The target is 6-carboxy-5,6,7,8-tetrahydropterin synthase from Bdellovibrionota, possibly one domain of it. The binder is a nanobody, numbered sequentially along its chain, as is the target.

Target sequence: MSEFKGFFRIQIRKEALKFSSAHMTVFADGTKENLHGHNYRTVVKLEFERFSLAEMLPFADLKAEMRKICAEWDEKVLLPAECPLLKLSSAANDASVDFELCGKRYVLPKDEVVFLPVDNVTTETLAKLFAERMAAALSRSALERAKVRSLEATVEEMLGQGASYVVAL

Starting nanobody: QVQLVESGGGLVQAGGSLRLSCVVSGSVSSILMMGWYRQAPGKQRELVAAIFGSGRTHYVDSVKGRFTISKDNAKKTVYLQMNSLKPEDTADYFCNLITNDGRAYNVWGQGTQVTVSS

A model of the two together, with the target as the first chain:
Amino acid sequence: MSEFKGFFRIQIRKEALKFSSAHMTVFADGTKENLHGHNYRTVVKLEFERFSLAEMLPFADLKAEMRKICAEWDEKVLLPAECPLLKLSSAANDASVDFELCGKRYVLPKDEVVFLPVDNVTTETLAKLFAERMAAALSRSALERAKVRSLEATVEEMLGQGASYVVAL
Amino acid sequence: QVQLVESGGGLVQAGGSLRLSCVVSGSVSSILMMGWYRQAPGKQRELVAAIFGSGRTHYVDSVKGRFTISKDNAKKTVYLQMNSLKPEDTADYFCNLITNDGRAYNVWGQGTQVTVSS
């Protein structure tokens, strides 16, 4: 044993693990931003207690899940399905989404829109959703064998500005 | 492919109650939100109540405390319990849902009429 207590941390931060999306933050007074976009970057960190050949974490599986989420959100308008100020209209056809957000109307191609299970699309809610999906996708036995303590996902909308969410495991 | 069928509307006296049902049929991948909207003659459709995948609910102020939205996942059904009905609740009521099958999706039902007499 050592005189110090410690744990291991791995970090996955790759230039390809990014997505470009448009969104509108909703404010408490019922107003919102205009539609605009960011080039988001993602980072995942795991903290764990055991490192050995028998307990090695599958980096390829982590990267694959990160790529999957990024691909799902890339080049999309992200809408908050749980936002009370989001009102949907009857579709004029199967190819479009017609909606109002904070009283402003939008009609967008259906395949350019993703609805997320959040009440607001912000770096904070994106980080939480990303972290929860990452944690859900990992093998429970692999997490237990390595004694993984936490998974953290970070979503940055620009260098030096972003949010992180930590799932305790 | 996905269909919504509303039922439970009718004529009721002020102070009465009705329970609306909306049955979801067809292949549904993921439901993010189920909601009730209403449209009175000559007015715009307005959201009345919503229930989200998280179980969280939302109500417009005019129905808070009187209406309750709920769901039964096994029956793929959403309900709107309407108590203490007022003449201003008279409208066509429409069920709506948002699904996620990898694309945006917005589905509406045909509506059910609610008439509240004074």

The site spans strands, loops and a little helix, roughly between target residues 81 and 119. All structures and binding outcomes here are computed, not measured. Replacements are always in the binder, and the starting design is the first lead.

## Variant 1

Phe52 in CDR2 rests against target Glu82. Rate p.Phe52Tyr: is it predicted to help, hurt or be neutral?

Result: It helps greatly and becomes the current lead. Tyr52 keeps the contact, and binder Ser54 gains a hydrogen bond to Glu82. The added hydroxyl may suit this polar neighbourhood.

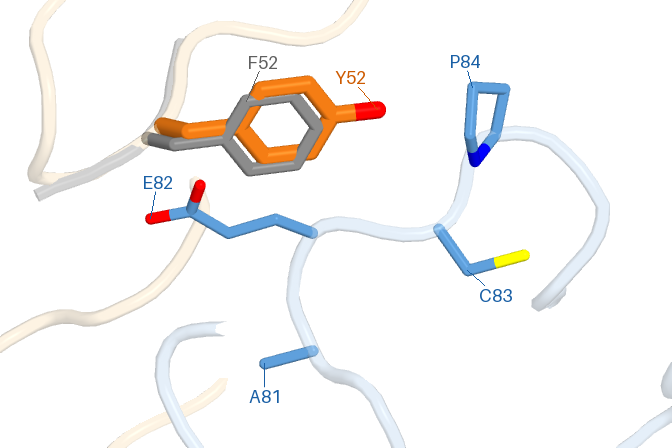
p.Phe52Tyr near target Glu82 and Pro84, with the old side chain gray, the new one orange and target residues blue. Each close-up shows one of several predicted models, with close polar atoms joined by dashes; the text follows the consensus of the predictions, so the two can differ.

## Variant 2

Ser54 hydrogen-bonds to target Glu82, Leu97 grazes target Leu88, and Gly102 has no lasting contact. Do p.Ser54Lys, p.Leu97Ala and p.Gly102Tyr improve predicted recognition?

Result: No, it worsens sharply. No reliable binding arrangement emerges, and no single replacement can be blamed.

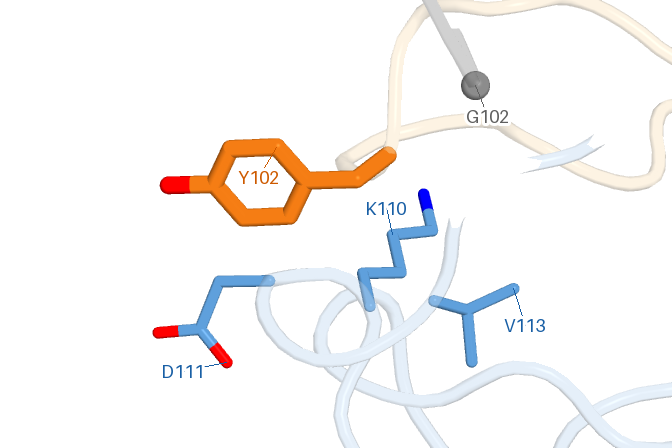
p.Gly102Tyr overlaid on the earlier pose, near target Lys110, Asp111 and Val113.

## Variant 3

Leu32 in CDR1 lies against target Ala81 and Phe115. What is the impact of p.Leu32Lys on predicted binding strength?

Result: It falls steeply, and the binder's placement becomes uncertain. A charge is probably costly on this nonpolar patch.

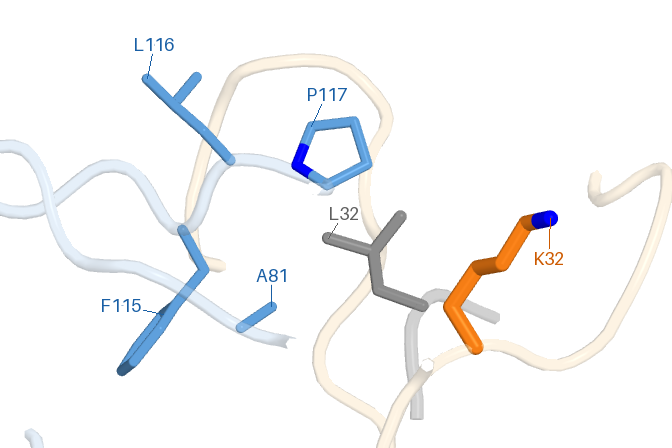
p.Leu32Lys near target Ala81, Phe115 and Pro117.

## Variant 4

In CDR3, Ile98 contacts target Ala81, Leu88 and Phe115, while Tyr105 and Asn106 only skim the target. p.Ile98Val, p.Tyr105Trp and p.Asn106Ser: keep or toss?

Result: Toss; predicted binding is far worse, with no dependable pose. Valine may underfill the hydrophobic site, but its effect is not isolated.

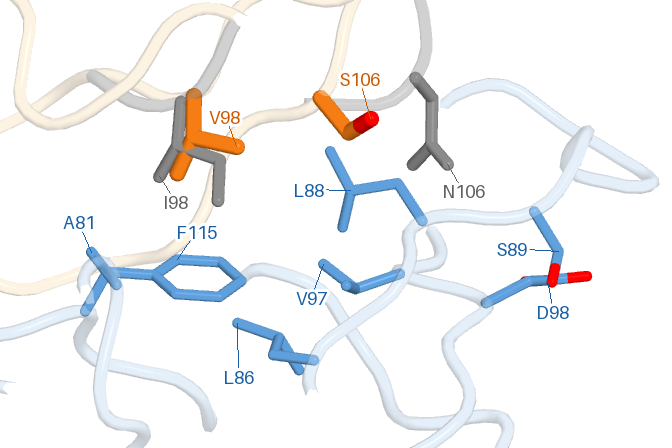
p.Ile98Val and p.Asn106Ser overlaid on the earlier pose, near target Leu88, Ser89 and Phe115.

## Variant 5

Asn106 brushes target Ser89, Ala91 and Asp98. Does p.Asn106Val help, hurt or make no difference?

Result: It helps predicted binding and becomes the current lead. Valine meets target Leu88 and Phe115, plausibly extending the hydrophobic contact, and binder Ser54 adds a backbone hydrogen bond to target Glu82.

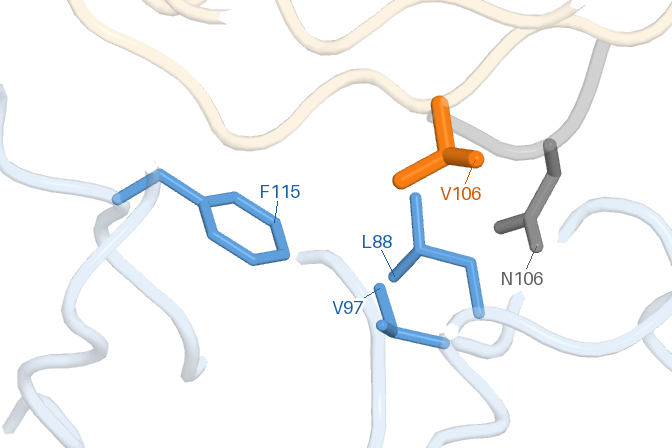
p.Asn106Val near target Leu88, Val97 and Phe115, with the old binder overlaid on the new pose.

## Variant 6

Ser54 hydrogen-bonds to target Glu82 through side chain and backbone. Does p.Ser54Met improve predicted recognition?

Result: No, it worsens. Methionine lacks a hydroxyl and holds no lasting contact. Binder Tyr52 gains a hydrogen bond to the Glu82 backbone, apparently too little compensation.

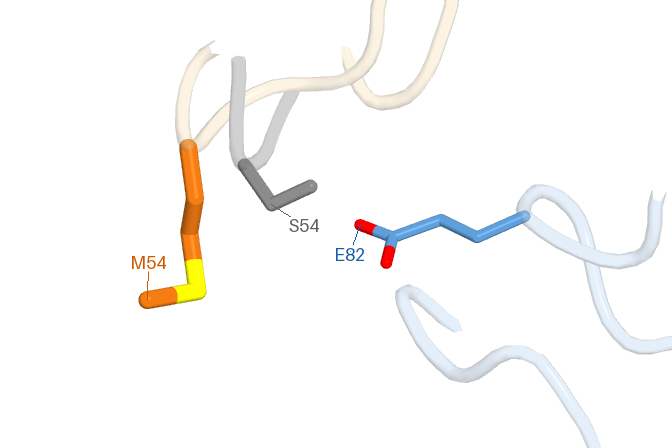
p.Ser54Met near target Glu82.

## Variant 7

Ala104 in CDR3 sits against target Lys110, Val113 and Phe115. How does p.Ala104Thr affect predicted binding strength?

Result: It is essentially unaffected, and the current lead stays. Threonine loses those contacts while binder Gly53 gains a backbone hydrogen bond to target Glu82. The alanine's contacts may be dispensable, or their loss offset.

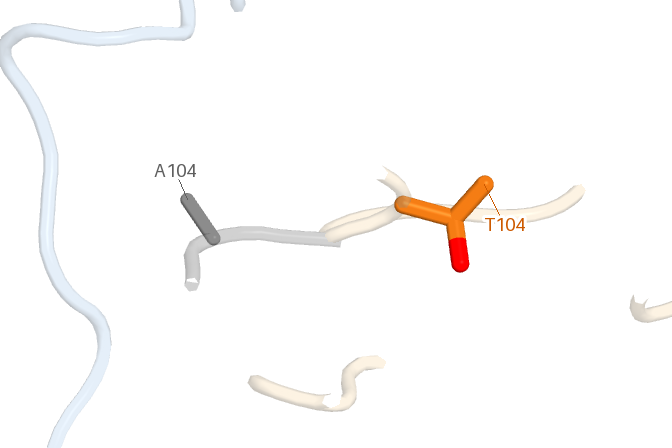
p.Ala104Thr, with the old binder overlaid on the new pose and no target residue close enough to draw.

## Variant 8

Tyr52 leans on target Ala81 and Glu82. p.Tyr52Ser: keep or toss?

Result: Toss; predicted binding worsens greatly. Serine still touches Glu82, but binder Ser54 loses its hydrogen bonds there, and new contacts from binder Met33 and Arg45 do not compensate. A hydroxyl without the ring seems insufficient.

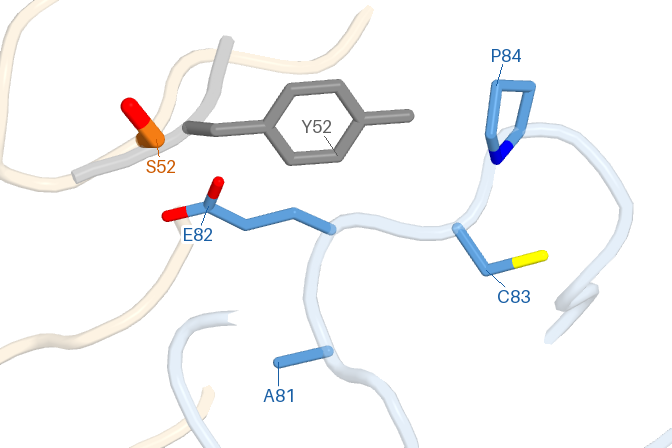
p.Tyr52Ser near target Ala81, Glu82 and Pro84.

## Variant 9

Ile98 nestles among target Ala81, Leu88 and Phe115. Rate p.Ile98Phe: helpful, harmful or neutral?

Result: Very harmful to predicted binding. The ring additionally reaches target Leu86, but binder Tyr37 loses its hold on Leu88, and binder Ala104 leaves target Val113. The extra bulk probably displaces neighbouring contacts.

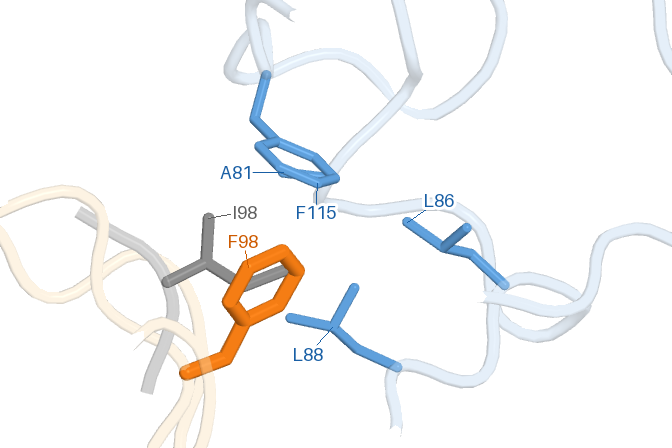
p.Ile98Phe among target Ala81, Leu86, Leu88 and Phe115.

## Variant 10

Asn96 in CDR3 lightly touches target Leu88. Does p.Asn96Tyr improve predicted recognition?

Result: No, it is much worse. Tyrosine presses against Leu88, but binder Tyr52 leaves target Ala81 and binder Ser54 loses its bonds to target Glu82. The larger residue may nudge the nanobody out of alignment.

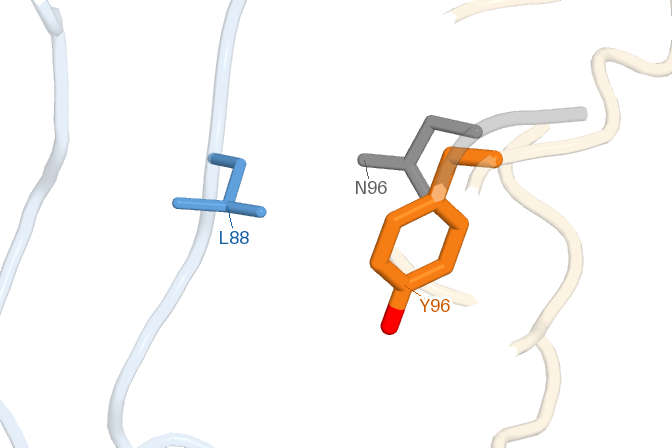
p.Asn96Tyr beside target Leu88.

## Variant 11

Leu32 now contacts target Ala81, Phe115, Leu116 and Pro117. What does p.Leu32Ile do to predicted binding strength?

Result: It drops sharply. Isoleucine misses Leu116, binder Tyr52 leaves Ala81, and the bonds from binder Ser54 to target Glu82 vanish. Both side chains are equally large and nonpolar, so shape probably matters.

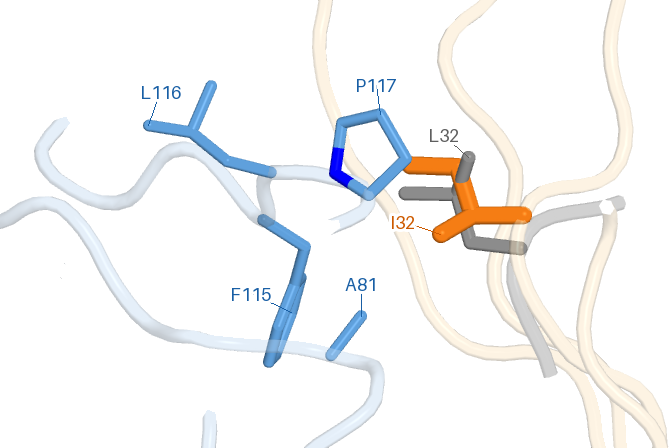
p.Leu32Ile near target Ala81, Phe115, Leu116 and Pro117.

## Variant 12

Tyr52 meets target Ala81 and Glu82, Gly53 grazes Glu82, and Val106 meets target Leu88 and Phe115. p.Tyr52Gln, p.Gly53Thr and p.Val106Thr: keep or toss?

Result: Toss; predicted binding is far worse, with no trustworthy placement. Losing the ring at 52 may contribute, as Variant 8 suggests.

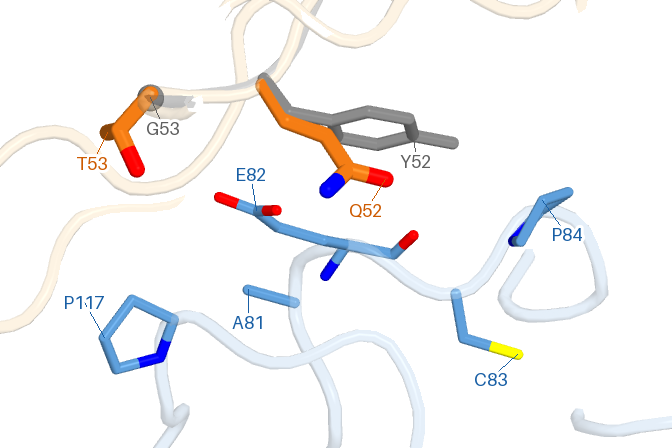
p.Tyr52Gln and p.Gly53Thr overlaid on the earlier pose, near target Ala81, Glu82 and Pro84.

## Variant 13

Met33 brushes target Ala81, Tyr52 contacts Ala81 and target Glu82, and Asn100 hydrogen-bonds to the backbone of target Phe115. Do p.Met33Leu, p.Tyr52Phe and p.Asn100Ser help, hurt or change nothing?

Result: They hurt predicted binding badly. Leu33 reaches target Leu88 and Phe52 keeps its contacts, but Ser100 lacks the hydrogen bond. The binder shifts, and its Leu32, Ser54 and His58 lose contacts. Removing polar groups may be responsible.

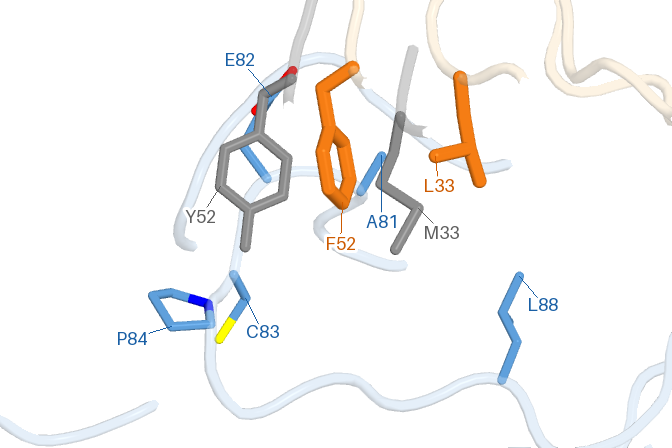
p.Tyr52Phe and p.Met33Leu near target Ala81, Glu82 and Leu88.

## Variant 14

Met33 skims target Ala81, Thr57 has no lasting contact, and Ile98 touches target Ala81, Leu88 and Phe115. Do p.Met33Gln, p.Thr57Leu and p.Ile98Leu improve predicted recognition?

Result: Yes, and all carry forward in the current lead. Gln33 hydrogen-bonds to the Ala81 backbone, Leu98 keeps isoleucine's partners, and Leu57 stays clear. Binder Tyr52 loses Ala81, and binder Val106 loses Phe115. The new bond is a plausible benefit, but credit cannot be divided.

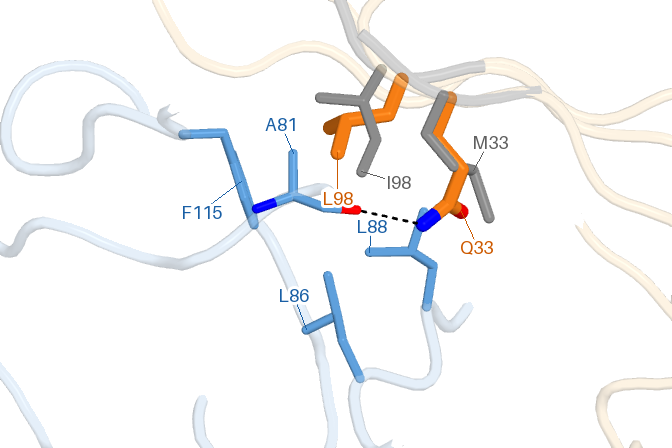
p.Ile98Leu and p.Met33Gln near target Ala81, Leu88 and Phe115.

## Variant 15

Arg56 in CDR2 forms a salt bridge with target Glu82. What is the impact of p.Arg56Met on predicted binding strength?

Result: It decreases. Uncharged methionine only grazes Glu82, suggesting that this acidic region favors a positive partner.

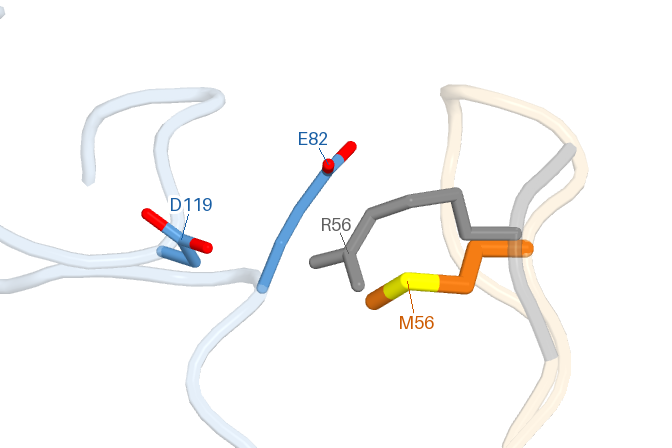
p.Arg56Met near target Glu82 and Asp119.

## Variant 16

Arg56 pairs with target Glu82, Ala104 contacts target Val113 and Phe115, and Val106 contacts target Leu88. p.Arg56Lys, p.Ala104Leu and p.Val106Asn: keep or toss?

Result: Either; predicted binding is about the same, so the current lead stays. Lys56 bridges to target Asp119 instead, and Leu104 meets target Val97, Lys110 and Phe115. Asn106 retains Leu88 and hydrogen-bonds to the backbone of target Ser89. These new contacts may balance those lost.

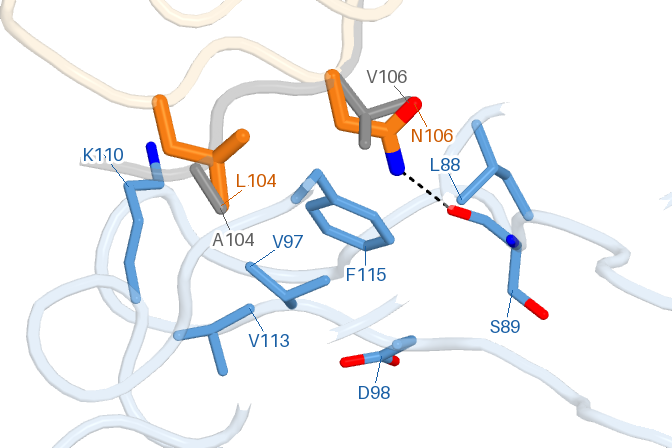
p.Ala104Leu and p.Val106Asn near target Leu88, Ser89, Val97 and Phe115.

## Variant 17

Arg56 bridges to target Glu82, while Val106 and, faintly, Asn96 touch target Leu88. Rate p.Arg56Tyr, p.Asn96Ile and p.Val106Pro: help, harm or neither?

Result: Great harm to predicted binding. Ile96 and Pro106 both contact Leu88, but the salt bridge disappears and binder Asn100 releases target Phe115. Lost charge, crowding at 96 and proline's constrained backbone could each contribute.

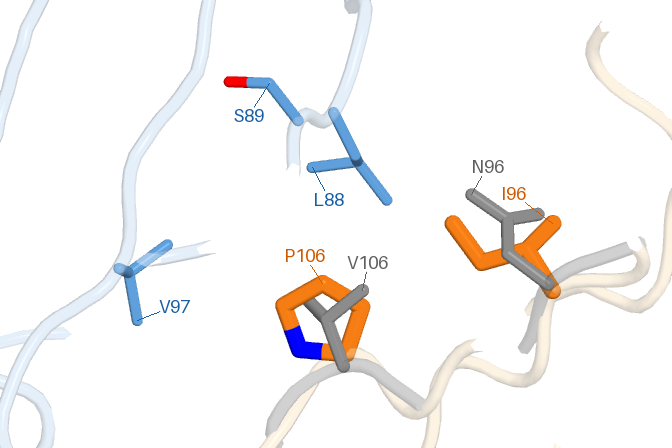
p.Val106Pro and p.Asn96Ile near target Leu88, Ser89 and Val97.

## Variant 18

Ala104 lies against target Val113 and Phe115. Does p.Ala104Leu alone improve predicted recognition?

Result: No; it is about unchanged, and the current lead stays. Leucine merely brushes target Lys110. Binder Leu32 gains target Pro117, while binder Asn100 and Trp108 each lose an interaction. Position 104 appears tolerant.

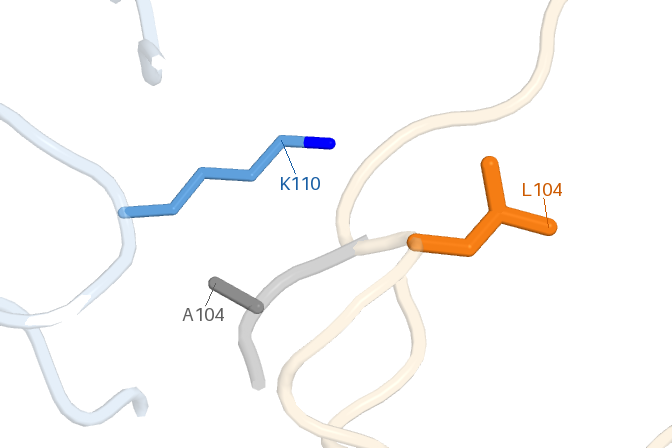
p.Ala104Leu near target Lys110, with the old binder overlaid on the new pose.

## What this target wants

The best design is Variant 14, carrying p.Met33Gln, p.Phe52Tyr, p.Thr57Leu, p.Ile98Leu and p.Asn106Val. Its interface is confidently modelled, and its predicted binding is far better than the starting design's.

Final nanobody: QVQLVESGGGLVQAGGSLRLSCVVSGSVSSILQMGWYRQAPGKQRELVAAIYGSGRLHYVDSVKGRFTISKDNAKKTVYLQMNSLKPEDTADYFCNLLTNDGRAYVVWGQGTQVTVSS

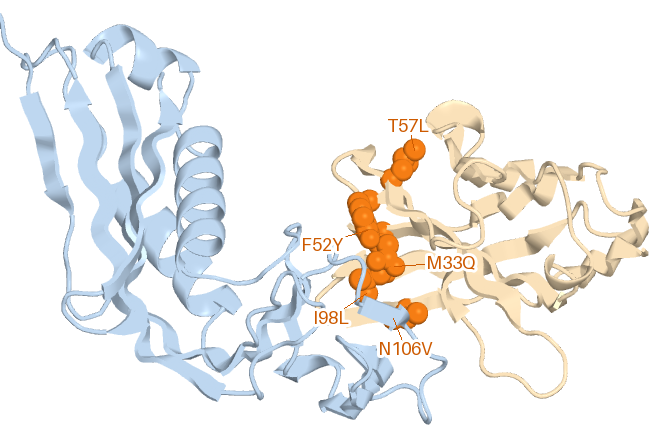
The final complex, with the target pale blue, the binder pale orange and side chains that differ from the start as orange spheres.

Around target Ala81, Leu88 and Phe115, the predictions favor well-fitting aliphatic binder residues: leucine at 32, leucine or isoleucine at 98, and valine at 106, although asparagine there is tolerated in one combination. Around target Glu82, they favor tyrosine at binder position 52, serine at 54 and a positive charge at 56.

Binder Gln33, Tyr37, Asn100 and Trp108 hydrogen-bond to the target's backbone in the model, though none is tested alone. Binder position 104 accepts alanine, threonine or leucine.

The predictions disfavor lysine or isoleucine at binder position 32, aromatic bulk at 96 or 98, and loss of the ring at 52, the hydroxyl at 54 or the charge at 56. Extra local contact tends not to pay when it costs hydrogen bonds elsewhere.